# Recognition of an actinomycete cell wall protein by a minibinder

A protein surface that mixes aromatic and aliphatic side chains with lysine and arginine poses a double problem: a partner must cover the nonpolar groups without stranding charges away from water. The target here, a cell wall protein from Actinomycetes, presented such a site, built mostly from β-strands.

Target sequence: MMKKRATSAALAAGTAALAMVMSAGTAHAEDIPGFVNKVKIGSGTRTVYTGHTELDQTELKGCLDNAWIQGHATWTLGNVTATSIVVKSIQVYYRAGVTSYVGEQYLLRGNNKSVWAKAASGDVPGDTHDRSETYAINKTVPLDGKSSISFWSYFSLGRTGGPADCGGISTFTYKLQPVR

Starting minibinder, 93 residues: MISLEELFANREDIKRLGKAVFDYLLERDEVDPELSELFDDDIDPRTTGGILWLLLADEVILDEDGEYTLEIDGFKVVVRKRGERTSLVVEKL

Backbone model:
């Protein structure tokens, strides 16, 4: 049973032709600001740090000029095998500045399915600040033919005094790949 | 085409697109049904946009570069992966 990329690849190929026909409205490309960090891990129980450097959004959004965010996640894992990863908890961390709002959205995914999610948001000071939180998860996440599982974090940023509903996004995606 | 800034500023557009994409993924068994509460009408549009982005980006983020296109509910969505970067393009048809 085909539930993975084959259908998506066929759609992508066919869509190039459809895109030319269906481009009646205004269109332009925009890169999503963010980083993917994949860490290879051995078998057995372990703690894993998946850090990433600062992401500065000034190149992407005028209303968020000079806004920035840094983030990382520390995983506490149970057993890691070639076919599954036990995720006991994830400690998330961010540090941000030049923003008065931070929305946090997190997803844990395996085998193209989200198995855990969390959202948090709030107003924050306009200067440098940080937040750390540990989430208990306690799930065995099967790889089921994938090379890795992923933890997605999405940060929506806003700035005091900017245009109404002005916001930017920054994403930090952490993947764990079991290896031999 | 709608910039991500314009999309997140338009509550009606982000909510309509979010529900359409969630329902599409749910029908394909690609999202946990209990996540539907993140797309309820009373959820902050920025939260809806963030979750929508994460779900769409994961559809094409495998271990290889690629592109995924979805036309749904008057929107055309293209997600591209190039190395460590993912791009999202939304066009309102």
């Amino acid at each position: 049973m085909m539930k993975k990329r084959a259908t998506s690849a066929a759609l992508a190929a066919g869509t190039a032709a459809l895109a030319m026909v269906m481009s009646a409205g205004t269109a332009h490309a925009e890169d999503i600001p963010g980083f993917v960090n994949k860490v290879k891990i051995g078998s057995g129980t372990r703690t894993v740090y998946t850090g990433h450097t600062e992401l500065d959004q000034t190149e992407l959004k005028g209303c968020l000029d000079n806004a920035w965010i840094q983030g990382h996640a520390t995983w506490t894992l149970g057993n890691v095998t070639a076919t599954s990863i036990v995720v006991k908890s994830i400690q998330v961390y961010y540090r941000a500045g030049v923003t008065s709002y931070v929305g946090e959205q997190y997803l844990l995914r395996g085998n193209n399915k989200s198995v855990w999610a969390k959202a948090a948001s709030g107003d924050v000071p306009g200067d440098t600040h940080d937040r750390s939180e540990t989430y208990a998860i306690n799930k065995t996440v099967p790889l089921d033919g994938k090379s890795s599982i992923s933890f997605w974090s999405y940060f929506s940023l806003g700035r005091t005094g900017g245009p109404a509903d002005c916001g930017g996004i920054s994403t930090f995606t952490y993947k764990l790949q079991p290896v031999r | 085409m709608i910039s991500l800034e314009e999309l997140f500023a338009n509550r009606e557009d982000i909510k309509r697109l979010g529900k359409a994409v969630f329902d599409y993924l749910l029908e394909r068994d690609e999202v946990d049904p209990e996540l539907s509460e993140l797309f309820d009408d009373d959820i902050d549009p920025r939260t809806t946009g963030g979750i929508l982005w994460l779900l769409l980006a994961d559809e094409v983020i495998l271990d290889e570069d690629g592109e995924y296109t979805l036309e749904i509910d008057g929107f055309k969505v293209v997600v591209r992966k190039r190395g460590e970067r993912t791009s999202l393009v939304v066009e309102k048809l």

All structures and binding outcomes below came from computation rather than experiment. Each design was made from, and compared with, the current lead. At first this was the starting minibinder, which could not be placed reliably on the target.

(1) After Leu54Glu/Glu67Phe, the predicted affinity for the target was lower. The edits put a charge into the binder's fourth helix and an aromatic ring into its first strand. Neither design had a dependable binding mode, so contacts could not explain the decline.

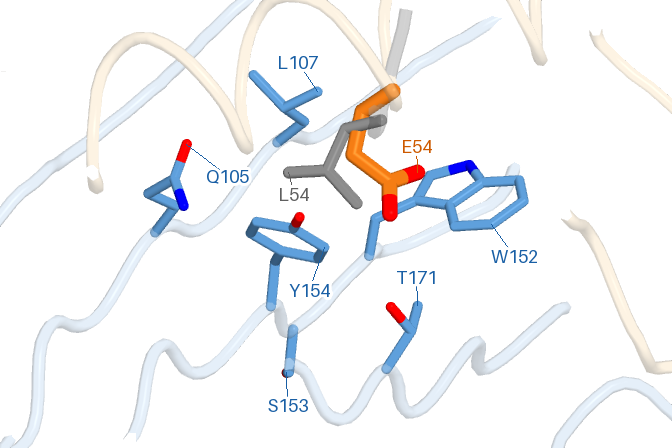
Leu54Glu, with the old side chain gray, the new one orange and target residues, including Leu107, Trp152 and Tyr154, blue. Each close-up shows one of several predicted models, with close polar atoms joined by dashes; a bond that most other predictions lack is treated as absent in the text.

(2) The Asp58Ser/Ile61Asp variant's affinity was estimated to be far higher than that of the current lead. A well-defined complex appeared, in which Ser58, on the fourth helix, lay against target Arg109 and Trp152 and hydrogen-bonded to the arginine through both backbone and side chain. Asp61, in a loop, only grazed target Lys175. A small neutral residue plausibly fitted beside the tryptophan better than a carboxylate, although neither edit was tested alone. Both were carried forward.

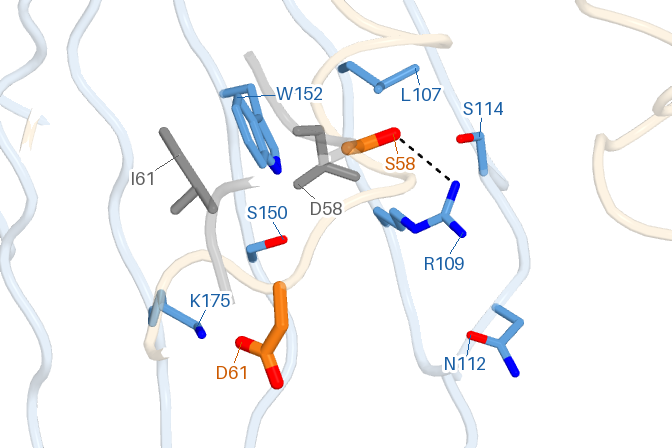
Asp58Ser/Ile61Asp with target Arg109, Trp152 and Lys175.

(3) The binder next received Met1Val/Asp42Ser, and the computed outcome was essentially no change. Met1 had rested on target Ala27 and His28, whereas valine found no lasting partner; loop position 42 had none before or after. The methionine contact thus seemed dispensable. The current lead was retained.

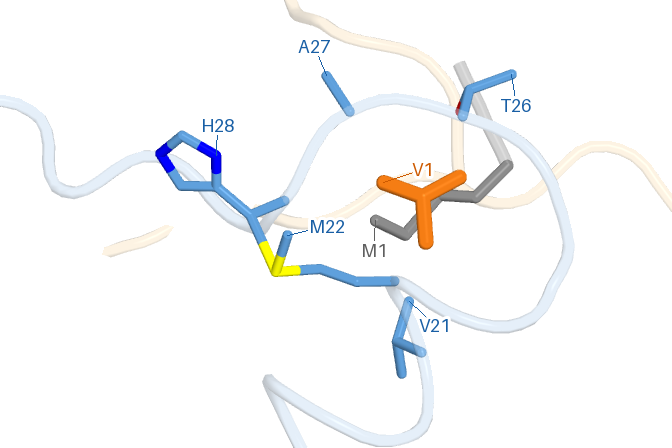
Met1Val with target Ala27 and His28, the old binder overlaid on the new pose.

(4) Grafting Glu5His/Leu38Glu onto the current lead loosened its modelled grip. His5, in the first helix, gained contact with target Gly167. Glu38, in the third, kept leucine's contact with target Ala117 and hydrogen-bonded to the backbone of target Ala119. The binder shifted, gaining a salt bridge to target Lys61 but losing packing against target Ala29, Asp31 and Ile32. Partly desolvating Glu38 may have cost more than its hydrogen bond returned.

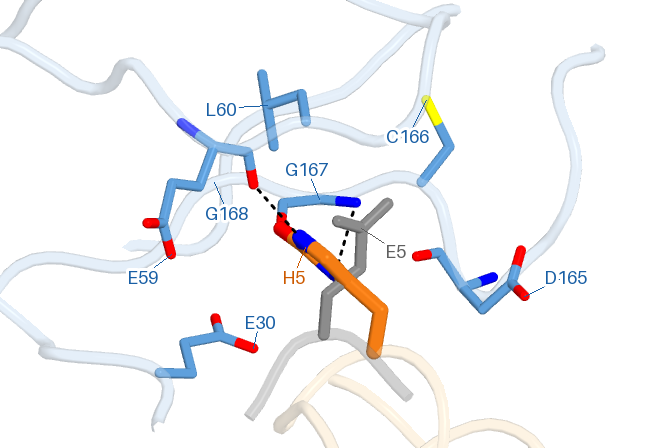
Glu5His with target Cys166 and Gly167, the old binder overlaid on the new pose.

(5) After Leu35Lys/Leu54Glu, the predicted affinity was far lower, and no reliable complex remained. Leu35 had covered target Trp116 and Ala117, while Leu54 had nestled among target Gln105, Tyr106, Leu107, Trp152 and Tyr154. Charge probably suited that largely nonpolar cluster poorly, though the lysine may have shared the blame.

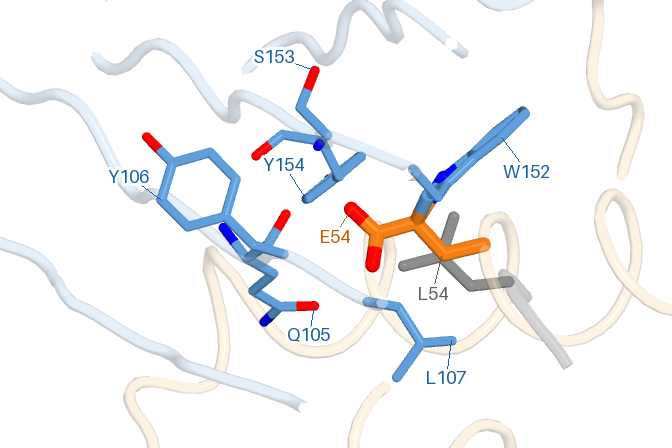
Leu54Glu with target Tyr106, Leu107, Trp152 and Tyr154.

(6) The Leu55Trp/Glu59Gln variant's affinity was estimated to be far below the current lead's. Tryptophan still met target Leu107, but neutral Gln59 could not keep the salt bridge to target Arg109. The binder moved, and its Asp32, Leu35 and Leu38 lost packing along target residues 115–117. Added bulk on the fourth helix, lost charge or both could have been responsible.

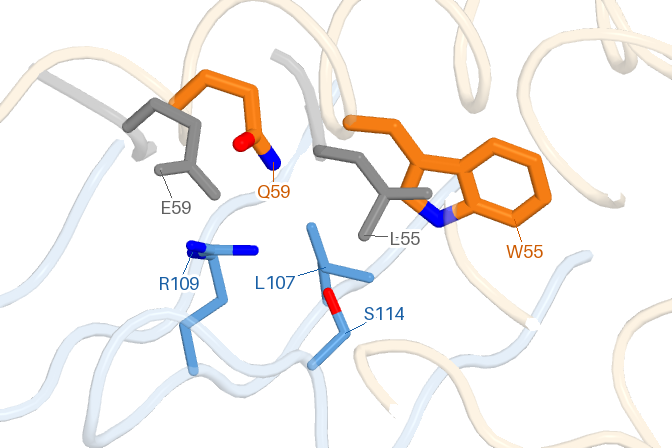
Leu55Trp/Glu59Gln with target Leu107, Arg109 and Ser114.

(7) A binder loop was given Glu30Ser/Asp32His, and the computed outcome was a large decline. Both original residues had formed backbone-to-backbone hydrogen bonds with target Ser114, and Asp32 had also touched target Val115 and paired with target Lys139. Ser30 made only glancing contacts, and His32 lay on target Ala117 instead. The acidic side chains may have helped hold the backbone in register.

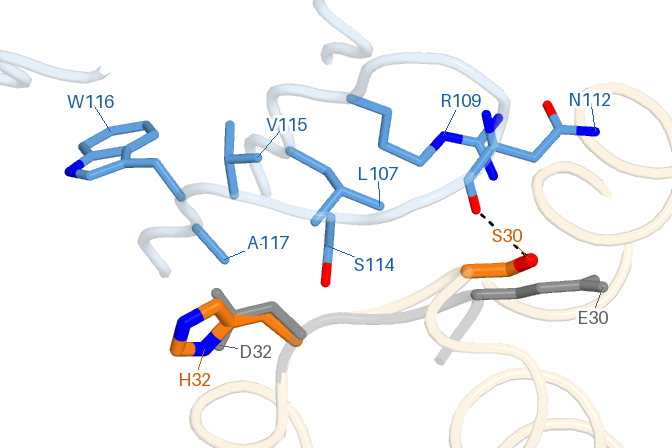
Glu30Ser/Asp32His with target Ser114, Val115 and Ala117, the old binder overlaid on the new pose.

(8) Grafting Leu62Glu/Leu88Ile onto the current lead improved its modelled grip. Loop residue Leu62 had leaned on target Trp152, Thr173 and Lys175, whereas glutamate merely brushed target Ser148 and Lys175. In the third strand, Ile88 gave up faint contacts with target Ala29 and Glu30. These losses did not explain the gain, which may have come from a shift that brought binder Glu5 onto target Ile169. This design became the current lead.

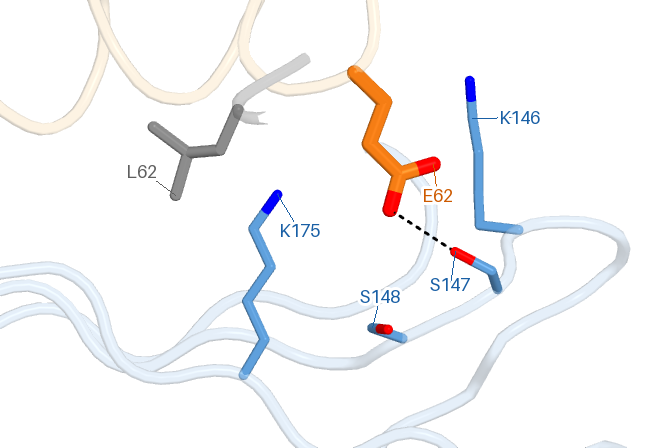
Leu62Glu with target Ser148 and Lys175, the old binder overlaid on the new pose.

(9) After Glu59Leu/Gly83Phe, the predicted affinity was lower. Leu59 forfeited the salt bridge to target Arg109 and found no replacement, while loop position 83 stayed out of steady contact. The missing ion pair was the simplest explanation, although replacing a loop glycine can also strain a fold.

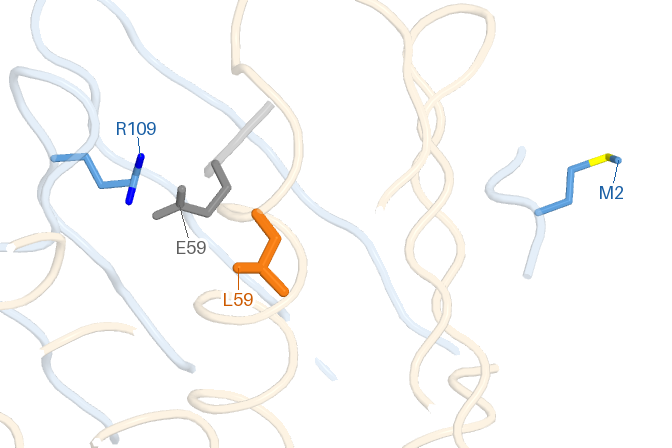
Glu59Leu with target Met2 and Arg109.

(10) The Leu54Val/Ser58Glu variant's affinity was estimated to be much lower than the current lead's. The shorter valine reached only target Leu107 and Tyr154. In a shifted complex, Glu58 formed salt bridges with target Arg5 and Arg109 and a hydrogen bond to target Ser114. Neither edited position now packed against target Trp152, and the new polar contacts apparently could not replace a close nonpolar fit.

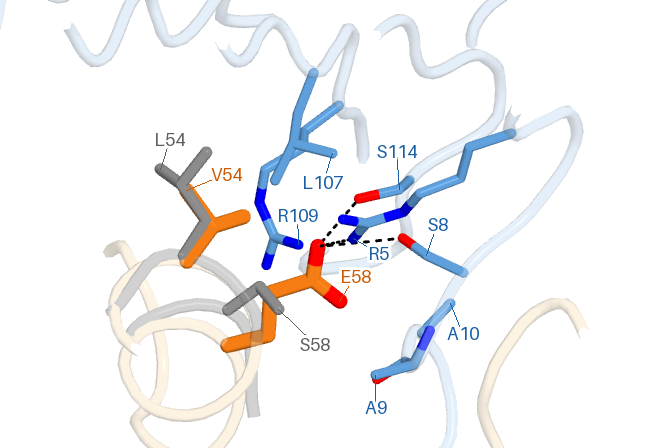
Leu54Val/Ser58Glu with target Arg5, Leu107 and Arg109, the old binder overlaid on the new pose.

(11) The binder received Arg28Trp/Val31Gln, and the computed outcome was a steep decline. Trp28, on the second helix, skimmed target Ser114 and Val115, where arginine had made no steady contact. Gln31 lost valine's light touch on target Lys113 and Ser114. The binder adopted a different pose, which such marginal contacts did not readily explain.

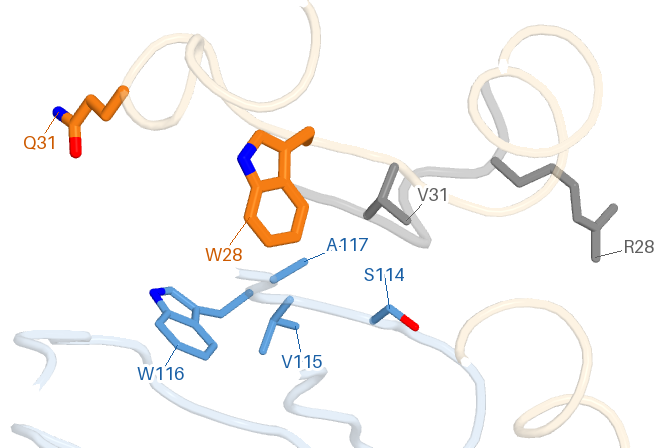
Arg28Trp/Val31Gln with target Ser114 and Val115, the old binder overlaid on the new pose.

(12) Grafting Arg46Lys/Glu59Asp onto the current lead left its modelled grip about the same. Position 46 stayed on the fringe near target Gln105, and Asp59 kept the salt bridge to target Arg109 while adding one to target Lys4. Set beside designs 6 and 9, this suggested that charge mattered more than length at position 59. The edits were not kept.

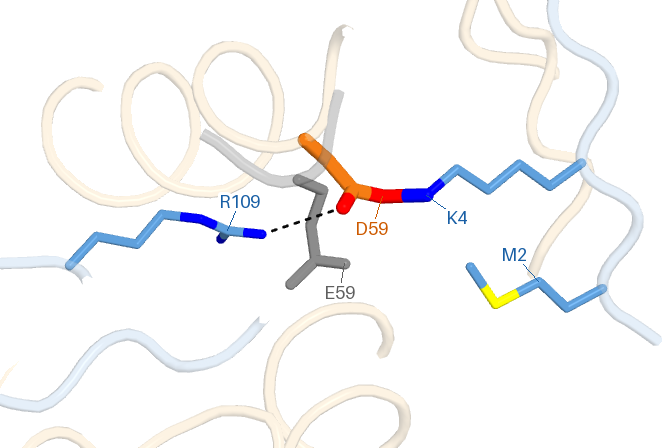
Glu59Asp with target Lys4 and Arg109.

(13) After Gly66Trp/Gly83Ile, the predicted affinity was far lower. Neither position engaged the target steadily before or after, so direct contacts offered no explanation. Glycine permits backbone conformations that larger residues resist, and the accompanying shift in pose may have reflected a distorted binder.

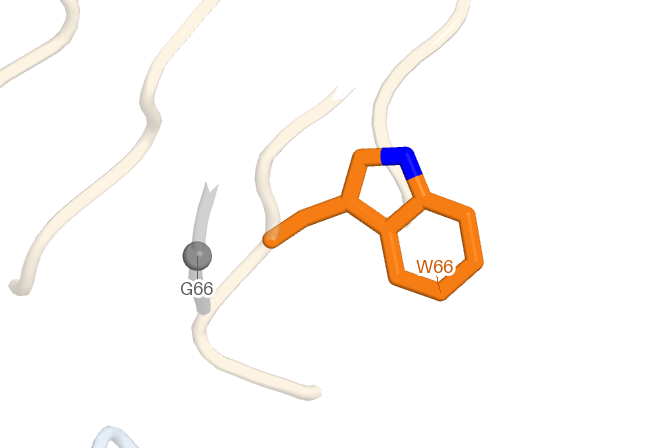
Gly66Trp, the old binder overlaid on the new pose, with no target residue near enough to draw.

(14) The Leu35Asp/Glu62Leu variant's affinity was estimated to be close to the current lead's. Asp35 preserved the contacts with target Trp116 and Ala117 and hydrogen-bonded to the latter's backbone. The restored Leu62 did not regain its earlier packing. Binder Glu34 lost its salt bridge to target Lys139 as binder Arg82 gained one to target Asp31, so opposing effects may have cancelled. The current lead stood.

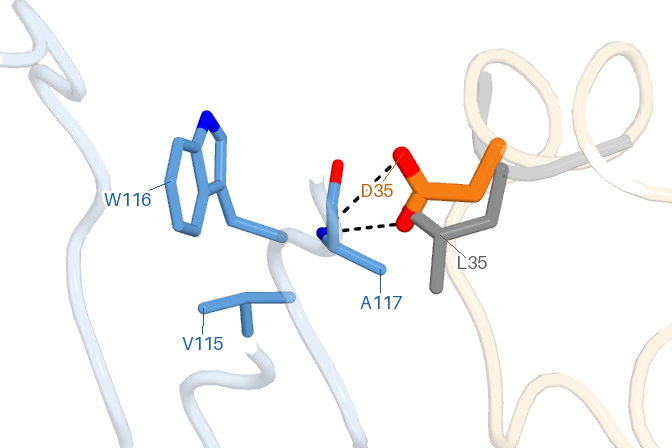
Leu35Asp with target Trp116 and Ala117, the old binder overlaid on the new pose.

(15) The binder was given Glu62Phe/Tyr68His, and the computed outcome was no appreciable change. Phe62 lacked even glutamate's slight contacts with target Ser148 and Lys175, and position 68, in the first strand, had no steady partner either way. Glu62 therefore seemed inessential, though it stayed in the unchanged current lead.

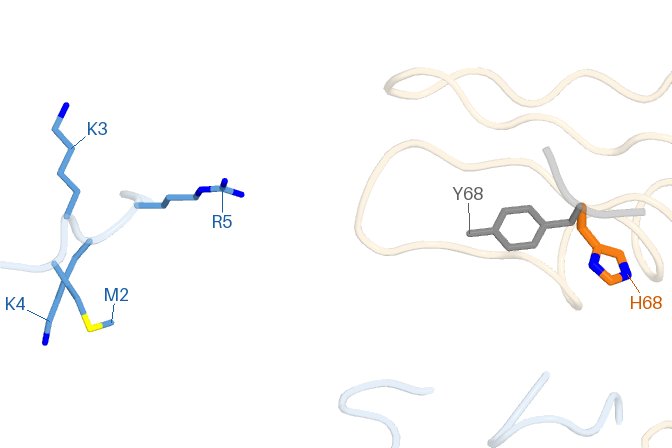
Tyr68His with target Lys3, Lys4 and Arg5.

(16) Grafting Asp29Ala/Glu67Gly onto the current lead greatly loosened its modelled grip, leaving no trustworthy pose. Alanine removed the loop's salt bridge to target Lys113. Glu67 had made no steady target contact, but glycine may have destabilized the binder's first strand, so the two effects could not be separated.

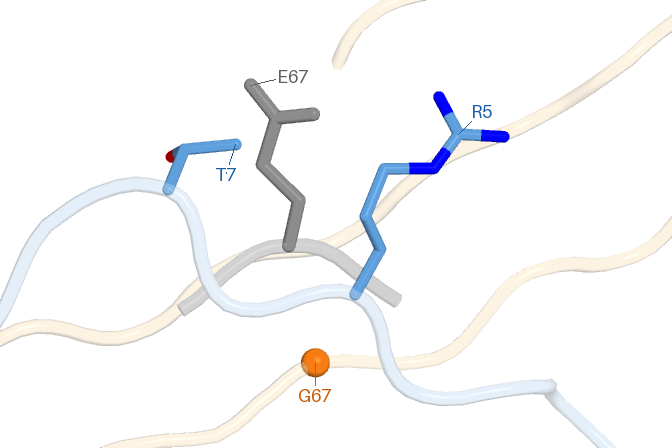
Glu67Gly with target Arg5 and Thr7, the variant overlaid on the earlier design's pose.

(17) After Leu54Phe/Glu67Lys, the predicted affinity was much lower. Phe54 kept leucine's partners and added target Ser153, while Lys67 remained out of contact. As the binder shifted, however, Ser58 left target Trp152 and Glu59 lost its salt bridge to target Arg109. The larger ring may have displaced the fourth helix, although the charge reversal at position 67 could also have contributed.

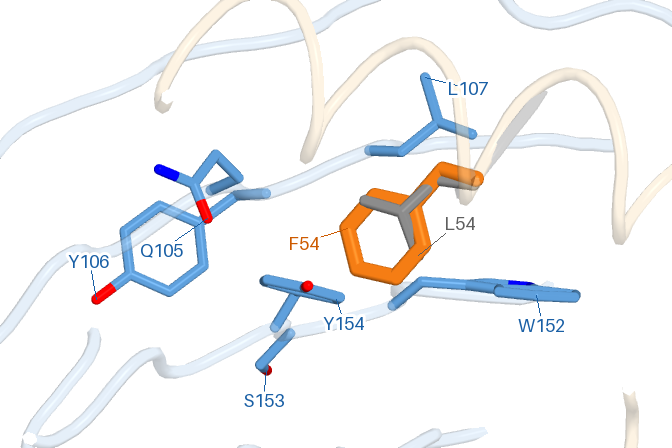
Leu54Phe with target Trp152, Ser153 and Tyr154, the old binder overlaid on the new pose.

The best design overall was design 8, which carried Asp58Ser/Ile61Asp/Leu62Glu/Leu88Ile and was predicted to bind far better than the start, with a confidently modelled interface.

Final sequence: MISLEELFANREDIKRLGKAVFDYLLERDEVDPELSELFDDDIDPRTTGGILWLLLASEVDEDEDGEYTLEIDGFKVVVRKRGERTSIVVEKL

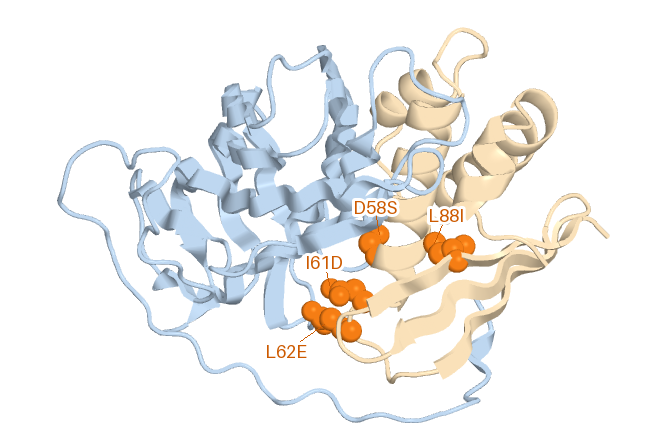
The final complex, with the target pale blue, the binder pale orange and side chains that differ from the start as orange spheres.

The predictions favored a binder that laid a nonpolar helix face across the target's strands. Leu54 sat at its center among target Leu107, Trp152 and Tyr154, flanked by the binder's Ile51, Trp53 and Leu55. Every design with a charged, smaller or larger residue at 54 fared worse, though each carried a second edit. Beside this patch, target Arg109 appeared best served by a small neutral residue at binder position 58 and an acid of either length at 59.

The favored designs also ran an acidic binder segment along the target: Asp29 paired with target Lys113, Asp32 and Glu34 with target Lys139, and the backbone at 30 and 32 with target Ser114. Binder Leu35 and Leu38 covered target Ala117, with aspartate tolerated at 35 in one pairing, while position 62 accepted varied side chains. The predictions argued against charge at binder positions 38 and 54, extra bulk at 54, 55 and 58, disturbing residues 28–32, and replacing the glycines at 66 and 83. Added contacts counted for little when the established ones were lost.